# Mutating an antibody Fv against an AsnC/Lrp ligand-binding domain protein

Target sequence: MKLIIINIKMTECYIFLKIQTGFVEDAVLKLKEMEEVSEANVVTGSIDAIVKVQGDDIQMISNVILKRIHRIDGIERTSTHFIVPL

Starting Fv: VH: EVKLLESGGGLVKPGGSLKLSCTASGIAFSSHSMSWVRQIPEKRLEWVASILQNGETYYPDSVAGRFTISRDNVRNILYLQMSSLRSEDTALYYCARFKRLDYWGQGTLVTVSS VL: DIVMTQAAFSNPVTLGTSASISCRSTKSLGSSDGFTSIYWYLQKPGQSPQLLIYQGDYRYSGVPNRFSSSGSGTDFTLRISRVEAEDVGVYYCAQLYRLRFTFGGGTKLEIK

The two are predicted to dock like this:
């Protein structure tokens, strides 16, 4: 019997988010509810949250997923950092 | 093709325990959040547990403290440990992919009866 | 705790006409598009639930464009244009809020 292992690879990025005061908890919970968000954490420092996102390709992330993220109340700015495979 | 297959259902007395399993294939299991959803007499669907990729877990008040969701990302198995079972826990238990609940198994029947 | 309410039955519909299935929540969804937490499922007889609509208005892969969702605040509607025989089953709305799902009681769609 031959075992077939299928590896499915997705495009991944980190998104750094600046979130309006008073919206951080609700915004991060909304981010965690998105299928494409694999991690979402509130962080200290100059940004308010970091999320890890997976999608089919750069166009899906840029044109669909980021637009849905910006619809979440309280999100002021995002900075997208695609993961470069080594 | 994605396949989710539940097992471990059966007849148990009130106060008893039961552990359900769900074997996943055709997906990168460790990259997805998973849930258990139960269906009470053909009509009502009730979400009962979720586990995120990072191991965070969520439960409704109806089962909190009695049910524990866990996962084995090496074997691609989702578990539901149920304790202190009550007659109202009688249901068909589905394994499903959280957060959309877009993939479902066929369910495993749990009957809690004296 | 969010309660989702649906009528148990729709009026039977004639094939090829439109049907609407209503869902009401006990909590207003407080965002600019109002219904992005809403999901719709169909359970055909003898089958597991299948996803139709997610996050308010996105159709799941393979779902025909005759299915659509609308609503805001506490009132949401699934519309099925040109109803077909294969659309028979129970339709559930659901809401994901603060990582908790709650389902409506289901609405049975019947064909005349």

The target is an AsnC/Lrp ligand-binding domain protein from a Candidatus Lokiarchaeota archaeon. The site includes helix residues L29, K30, K32 and E33, the adjoining M34–V37 loop, strand residues S38 and Q54, and R68 and R71 on another helix.

Binder residues are labelled VH or VL and numbered sequentially along each chain; unlabelled residues belong to the target. Each variant is built on the incumbent, the best design so far, and its mutations carry forward only if it takes that place. All structures and binding changes here are computed, not measured.

## VH G26T/A28W

How does binding shift, if at all, with VH G26T/A28W?

Prediction: It hardly shifts. Both original CDR-H1 residues only graze I8, and neither larger replacement finds a steady contact. The starting design remains the incumbent.

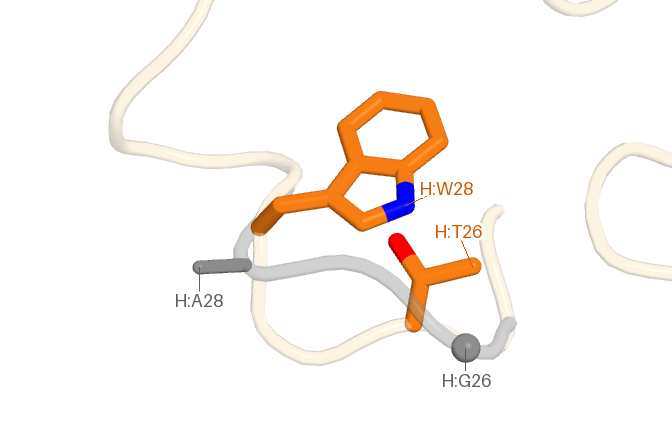
VH G26T/A28W, with old side chains in gray and new in orange; target residues, blue in these close-ups, are too distant to appear. Only one of the repeated predictions is pictured each time, with dashes for its possible hydrogen bonds; only those that persist from model to model count as bonds in the text.

## VH S31W/VL L29D

Is VH S31W/VL L29D likely to hurt the interaction?

Prediction: No, it should help, and this variant becomes the incumbent. In CDR-H1, VH S31 offers only a backbone hydrogen bond to Q54, whereas tryptophan spreads against M10, E12 and Q54. VL position 29 in CDR-L1 has no steady contact before or after. The broad indole ring is the likelier cause, though the pairing leaves that unproven.

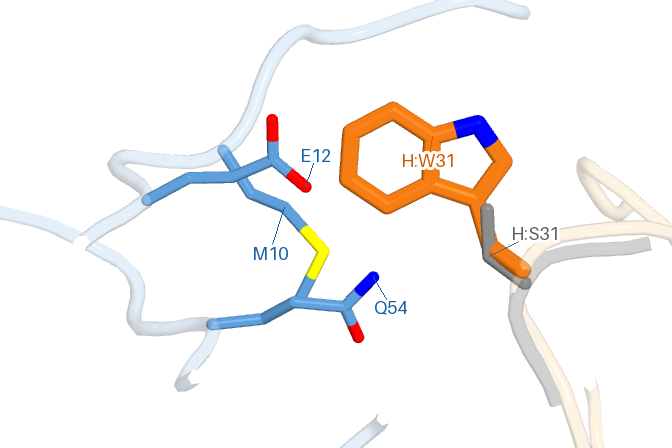
VH S31W beside M10, E12 and Q54.

## VH R100L/VL T36S

Does VH R100L/VL T36S make a better binder?

Prediction: No, it is much the same. Leucine in CDR-H3 still rests on E35 but gives up the arginine's salt bridges to E35 and E36. Serine in CDR-L1 drops the threonine's hydrogen bond to K30. Water may readily replace these polar interactions.

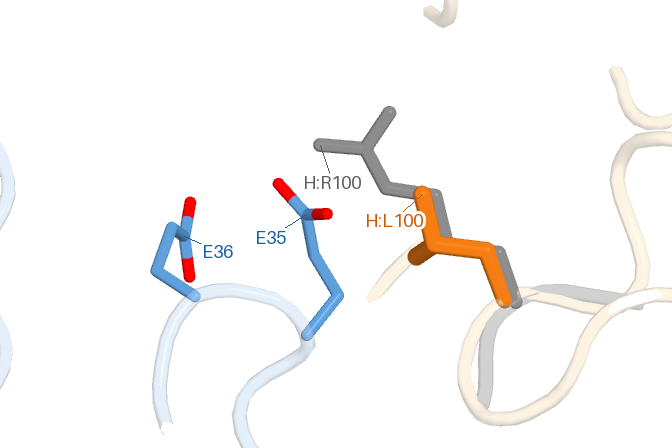
VH R100L with E35 and E36.

## VL F35L

What does VL F35L do to affinity?

Prediction: It leaves affinity about unchanged. Neither phenylalanine nor leucine at this CDR-L1 position touches the target steadily in the current pose, so there is apparently little to lose.

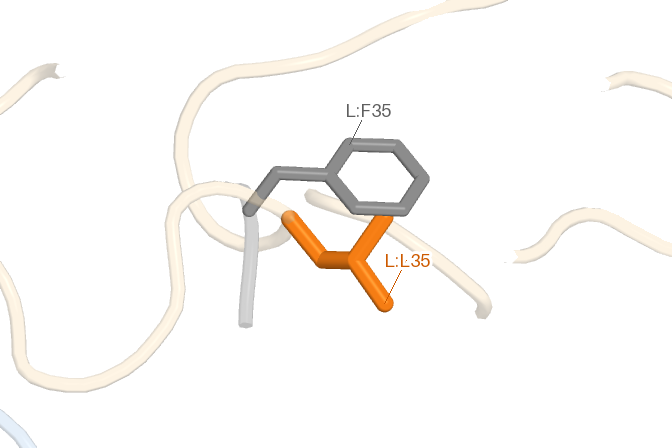
VL F35L, with no target residue near enough to draw.

## VH L52E/Q53N

Does VH L52E/Q53N strengthen binding?

Prediction: No, binding weakens. In CDR-H2, glutamate replaces a leucine with no steady contact and forms a salt bridge to K32, while VH R100 gains a backbone hydrogen bond to E35. However, the shorter asparagine scarcely reaches S38, against which the glutamine lies. That loss, or the cost of a second acid near VH E56, may outweigh the gains.

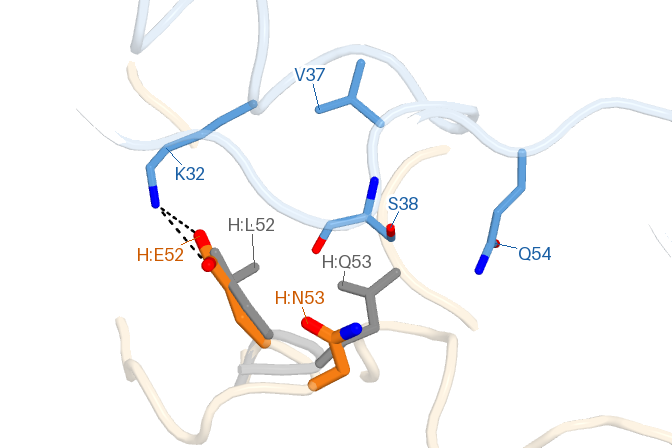
VH L52E/Q53N with K32, V37, S38 and Q54.

## VL S37F

Would VL S37F beat the incumbent?

Prediction: Probably not; it falls short. This CDR-L1 serine has no steady contact in the incumbent. Phenylalanine presses against E33 and M34, but the pose moves and VH R100 loses its salt bridge to E36. The ring seems too bulky to fit without disturbing the interface.

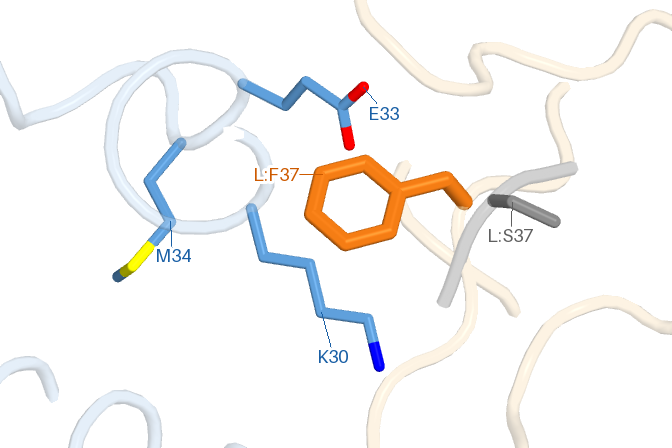
VL S37F with K30, E33 and M34.

## VH K99R/VL G30K

Which way, if any, does VH K99R/VL G30K move binding?

Prediction: Downward. VH K99 in CDR-H3 hydrogen-bonds to the backbone of K32, M34 and V37, where a helix ends and carbonyls can welcome a positive group. Arginine keeps those bonds, with its packing moving from K32 and E33 to E33, M34 and E35. In CDR-L1, lysine loses the glycine's faint touch on D73. These modest changes do not clearly explain the drop.

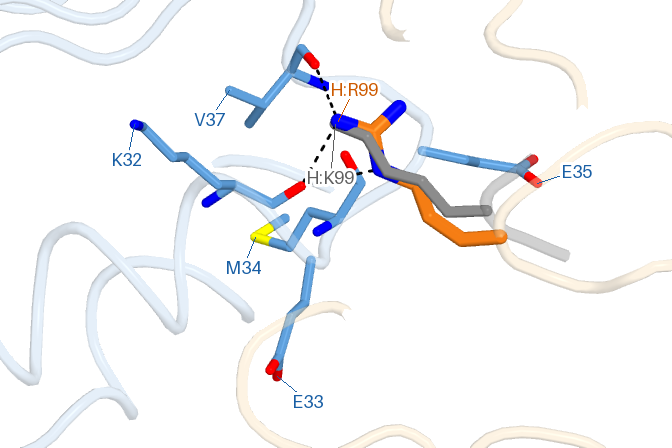
VH K99R with K32, E33, M34, E35 and V37.

## VL R98K

Is VL R98K likely to harm the interaction?

Prediction: Yes, it likely does. Lysine in CDR-L3 preserves the contact with L29 and the backbone hydrogen bond to E33, but loses the salt bridges to E25 and D26. Arginine's longer reach and broad guanidinium group appear to suit this spot better than charge alone.

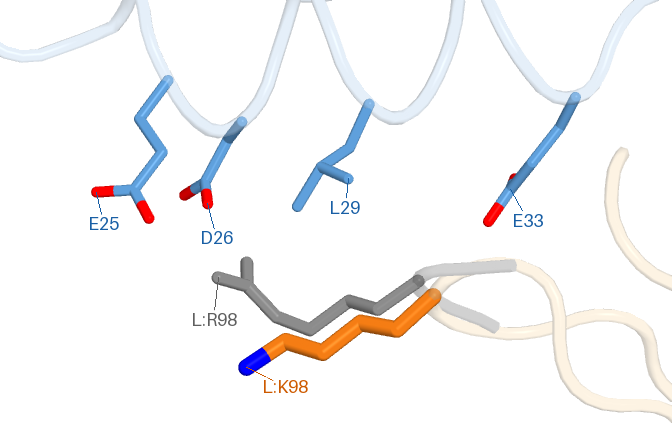
VL R98K with E25, D26, L29 and E33.

## VH E56L/VL S31L

Is the Fv a better binder with VH E56L/VL S31L?

Prediction: No, a far worse one. In the incumbent, VH E56 in CDR-H2 pairs with K32, and VL S31 in CDR-L1 brushes K30. The variant has no reliable pose, so its contacts cannot be read. Leucines may be poor neighbours for these lysines, but neither mutation can be singled out.

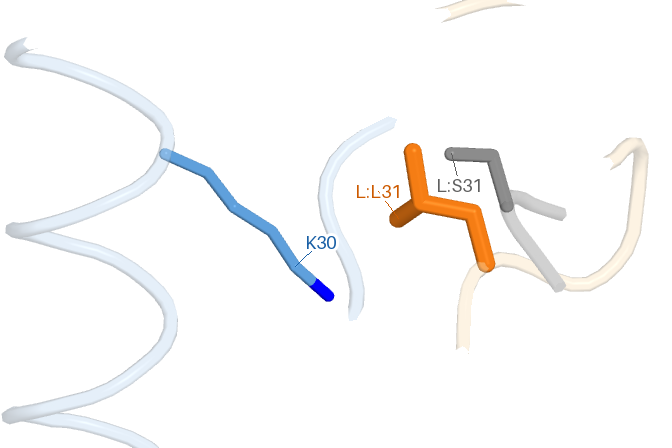
VL S31L near K30.

## VL D33W/L99R

What happens to affinity with VL D33W/L99R?

Prediction: It falls sharply. VL D33 in CDR-L1 lies against R71, while VL L99 in CDR-L3 rests on K32 and E33 and bonds to E33 through its backbone. No dependable pose emerges for the variant. Tryptophan could crowd R71, or arginine could be repelled by K32.

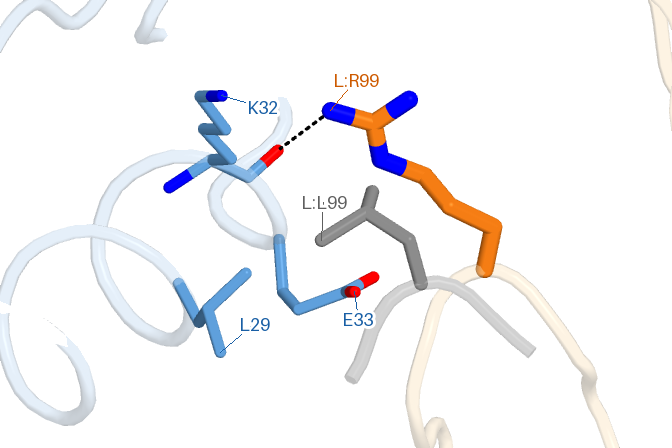
VL L99R with L29, K32 and E33.

## VL Y58F/L99F

Does VL Y58F/L99F tighten binding?

Prediction: Yes, and it becomes the incumbent. Without the tyrosine hydroxyl, the CDR-L2 ring contacts R71 as well as R68. The CDR-L3 phenylalanine stays on K32 but gives up the leucine's contacts with E33.

Elsewhere, VL F35 settles against K30 and M34, and VL D33 gains a salt bridge to R71, while the bridges from VH E56 to K32 and VL R98 to D26 disappear. Aromatic faces suit the long side chains of lysine and arginine, which may explain the net gain, though the credit cannot be divided.

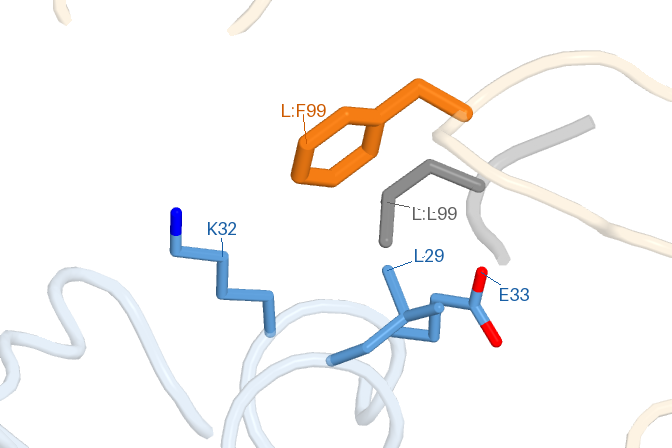
VL L99F with L29, K32 and E33.

## VL D33S

If built, would VL D33S outperform the incumbent?

Prediction: Most likely, yes, and it takes over as incumbent. The aspartate forms a salt bridge with R71 but also sits near the negative D73. Serine keeps the backbone hydrogen bond to R71 and adds bonds to the R71 backbone and to D73. Replacing repulsion with hydrogen bonding appears to be worth more than the lost bridge.

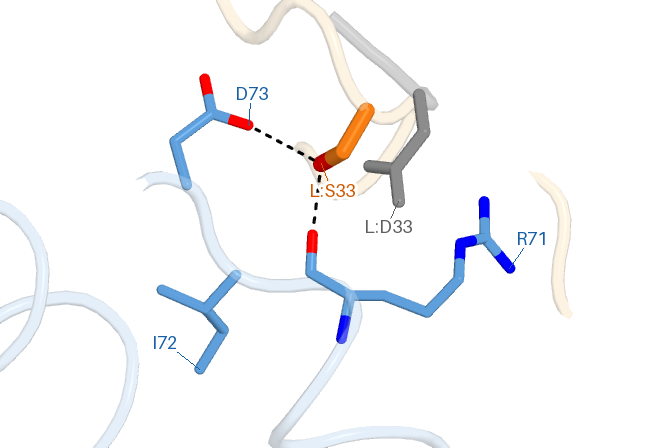
VL D33S with R71, I72 and D73.

## VH D102N/VL Y54L

Does binding shift with VH D102N/VL Y54L?

Prediction: It shifts downward. Asparagine in CDR-H3 removes a negative charge close to E35 and only skims that residue. Leucine barely reaches R68, against which the framework tyrosine packs, although VL S33 gains contact with R71. Losing the ring on R68 plausibly costs more than the charge relief returns.

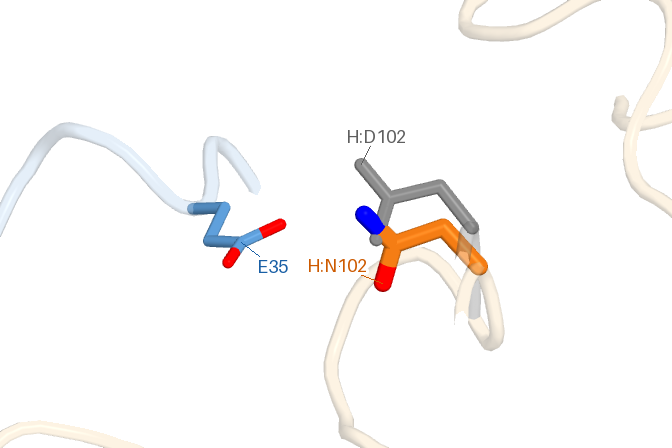
VH D102N beside E35.

## VL F35Y/R98V

Should VL F35Y/R98V be expected to hurt binding?

Prediction: Yes, it likely hurts. VL F35 now nestles among K30, M34, R68, R71 and I72, and tyrosine loses M34 and R68. Valine keeps the arginine's contact with L29 and adds a backbone hydrogen bond to E33. VL S31 and VL S33 gain packing on D73 and R71 respectively, but VL S33 loses its bond to D73. Either mutation could be responsible.

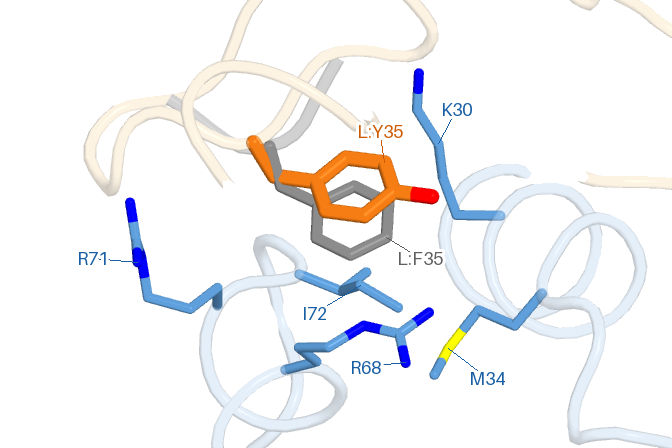
VL F35Y with K30, M34, R68, R71 and I72.

## VH W31S/VL F35Y

Does VH W31S/VL F35Y improve the binder?

Prediction: No, it makes it worse. Returning to serine keeps the backbone bond to Q54 but forfeits the packing on M10, E12 and Q54. Tyrosine again loses M34, and VH D102 is no longer close to E35. The result fits both a useful tryptophan and an unwelcome hydroxyl at VL position 35, without separating them.

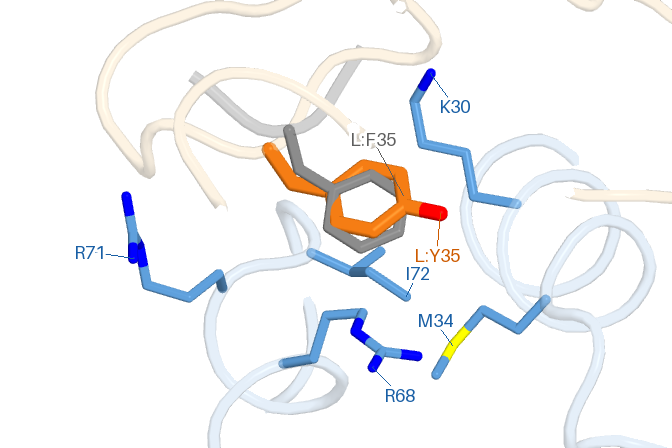
VL F35Y among K30, M34, R68, R71 and I72.

## VL F35L in the current pose

What does VL F35L do to affinity now that the position contacts the target?

Prediction: It leaves affinity roughly unchanged. Leucine loses K30, M34 and R68, keeps R71 and I72, and adds a backbone-to-backbone bond with R71. VL S32 and VL S33 lose hydrogen bonds around R71 and D73, while VL S31 gains one to D73 and VL F99 engages E33. These trades seem to cancel, so losing M34 alone is unlikely to explain the tyrosine variants.

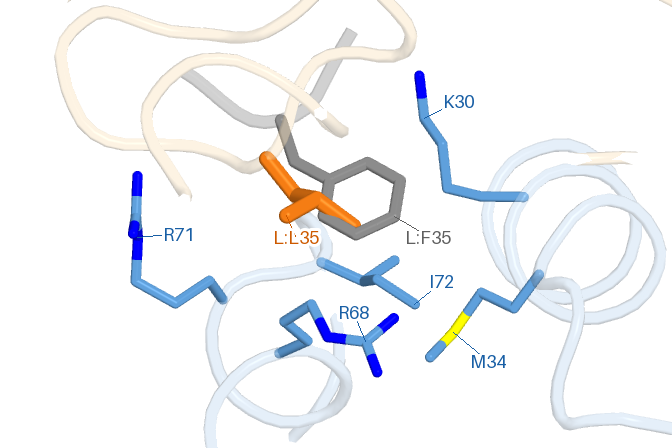
VL F35L with K30, M34, R68, R71 and I72.

## VH G26F

Does VH G26F strengthen the interaction?

Prediction: No, binding stays about the same. Like glycine, phenylalanine only brushes I8. As with threonine earlier, this CDR-H1 position seems too peripheral for added bulk to count.

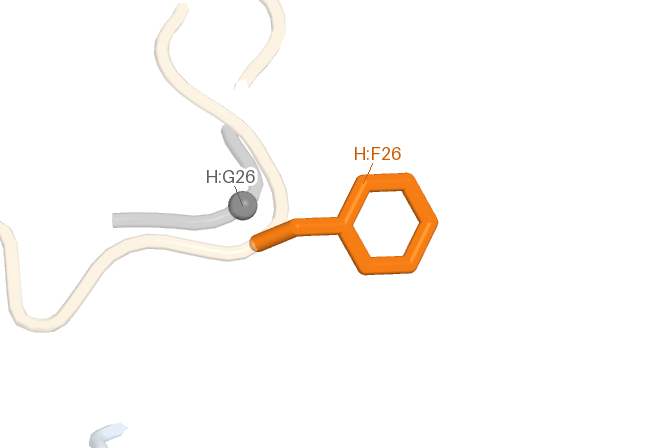
VH G26F, with no target residue close enough to show.

## VL S37N

Would VL S37N bind better than the incumbent?

Prediction: Probably not; they are about even. The serine now hydrogen-bonds to K30 and E33. Asparagine keeps only E33, while VL F99 gains packing and a backbone bond there. A modest polar side chain appears to fit where phenylalanine does not.

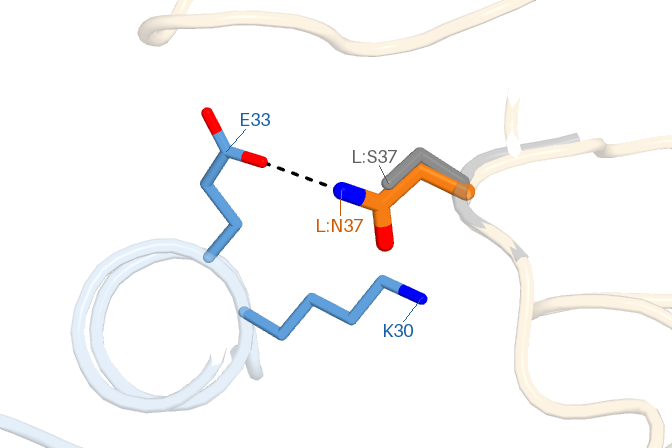
VL S37N with K30 and E33.

## The best design and what the target wants

The best design carries VH S31W and VL L29D/D33S/Y58F/L99F. It is predicted to bind far better than the starting Fv, with moderate confidence in the modelled interface.

Final Fv: VH: EVKLLESGGGLVKPGGSLKLSCTASGIAFSWHSMSWVRQIPEKRLEWVASILQNGETYYPDSVAGRFTISRDNVRNILYLQMSSLRSEDTALYYCARFKRLDYWGQGTLVTVSS VL: DIVMTQAAFSNPVTLGTSASISCRSTKSDGSSSGFTSIYWYLQKPGQSPQLLIYQGDFRYSGVPNRFSSSGSGTDFTLRISRVEAEDVGVYYCAQLYRFRFTFGGGTKLEIK

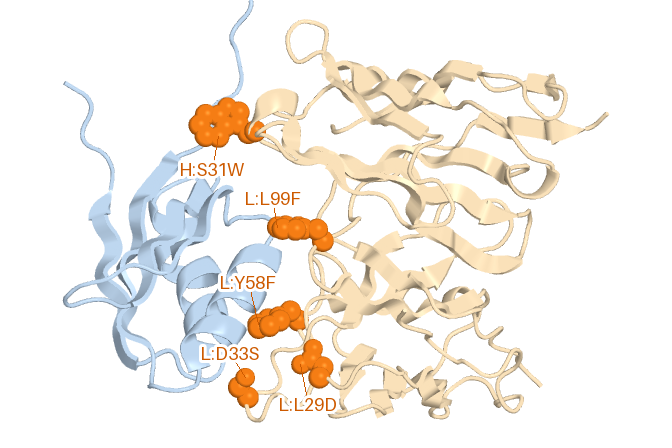
The final complex, with the target pale blue, the binder pale orange and side chains that differ from the start as orange spheres.

The predictions favor aromatic packing around a polar centre. VH W31 covers M10, E12 and Q54; VL Y54 and VL F58 lie against R68, the latter also reaching R71; and VL F99 rests on K32. Support for each comes from paired mutations. VL position 35, beside R71 and I72, accepts phenylalanine or leucine.

At the centre, the modelled VH K99 bonds to the backbone of K32, M34 and V37, while VH R97 and VH R100 pair with the acidic loop, although the latter appears replaceable. VL D29 pairs with K30 in the final pose. Single mutations favor serine over aspartate at VL position 33, arginine over lysine at VL position 98, and a small polar residue at VL position 37.

The predictions argue against an acid beside D73 and a bulky ring at VL position 37. Tyrosine at VL position 35 is suspect, and VH E56L/VL S31L and VL D33W/L99R are the combinations most to avoid. Added bulk near I8 brings no predicted gain, and a new salt bridge is no guarantee of one.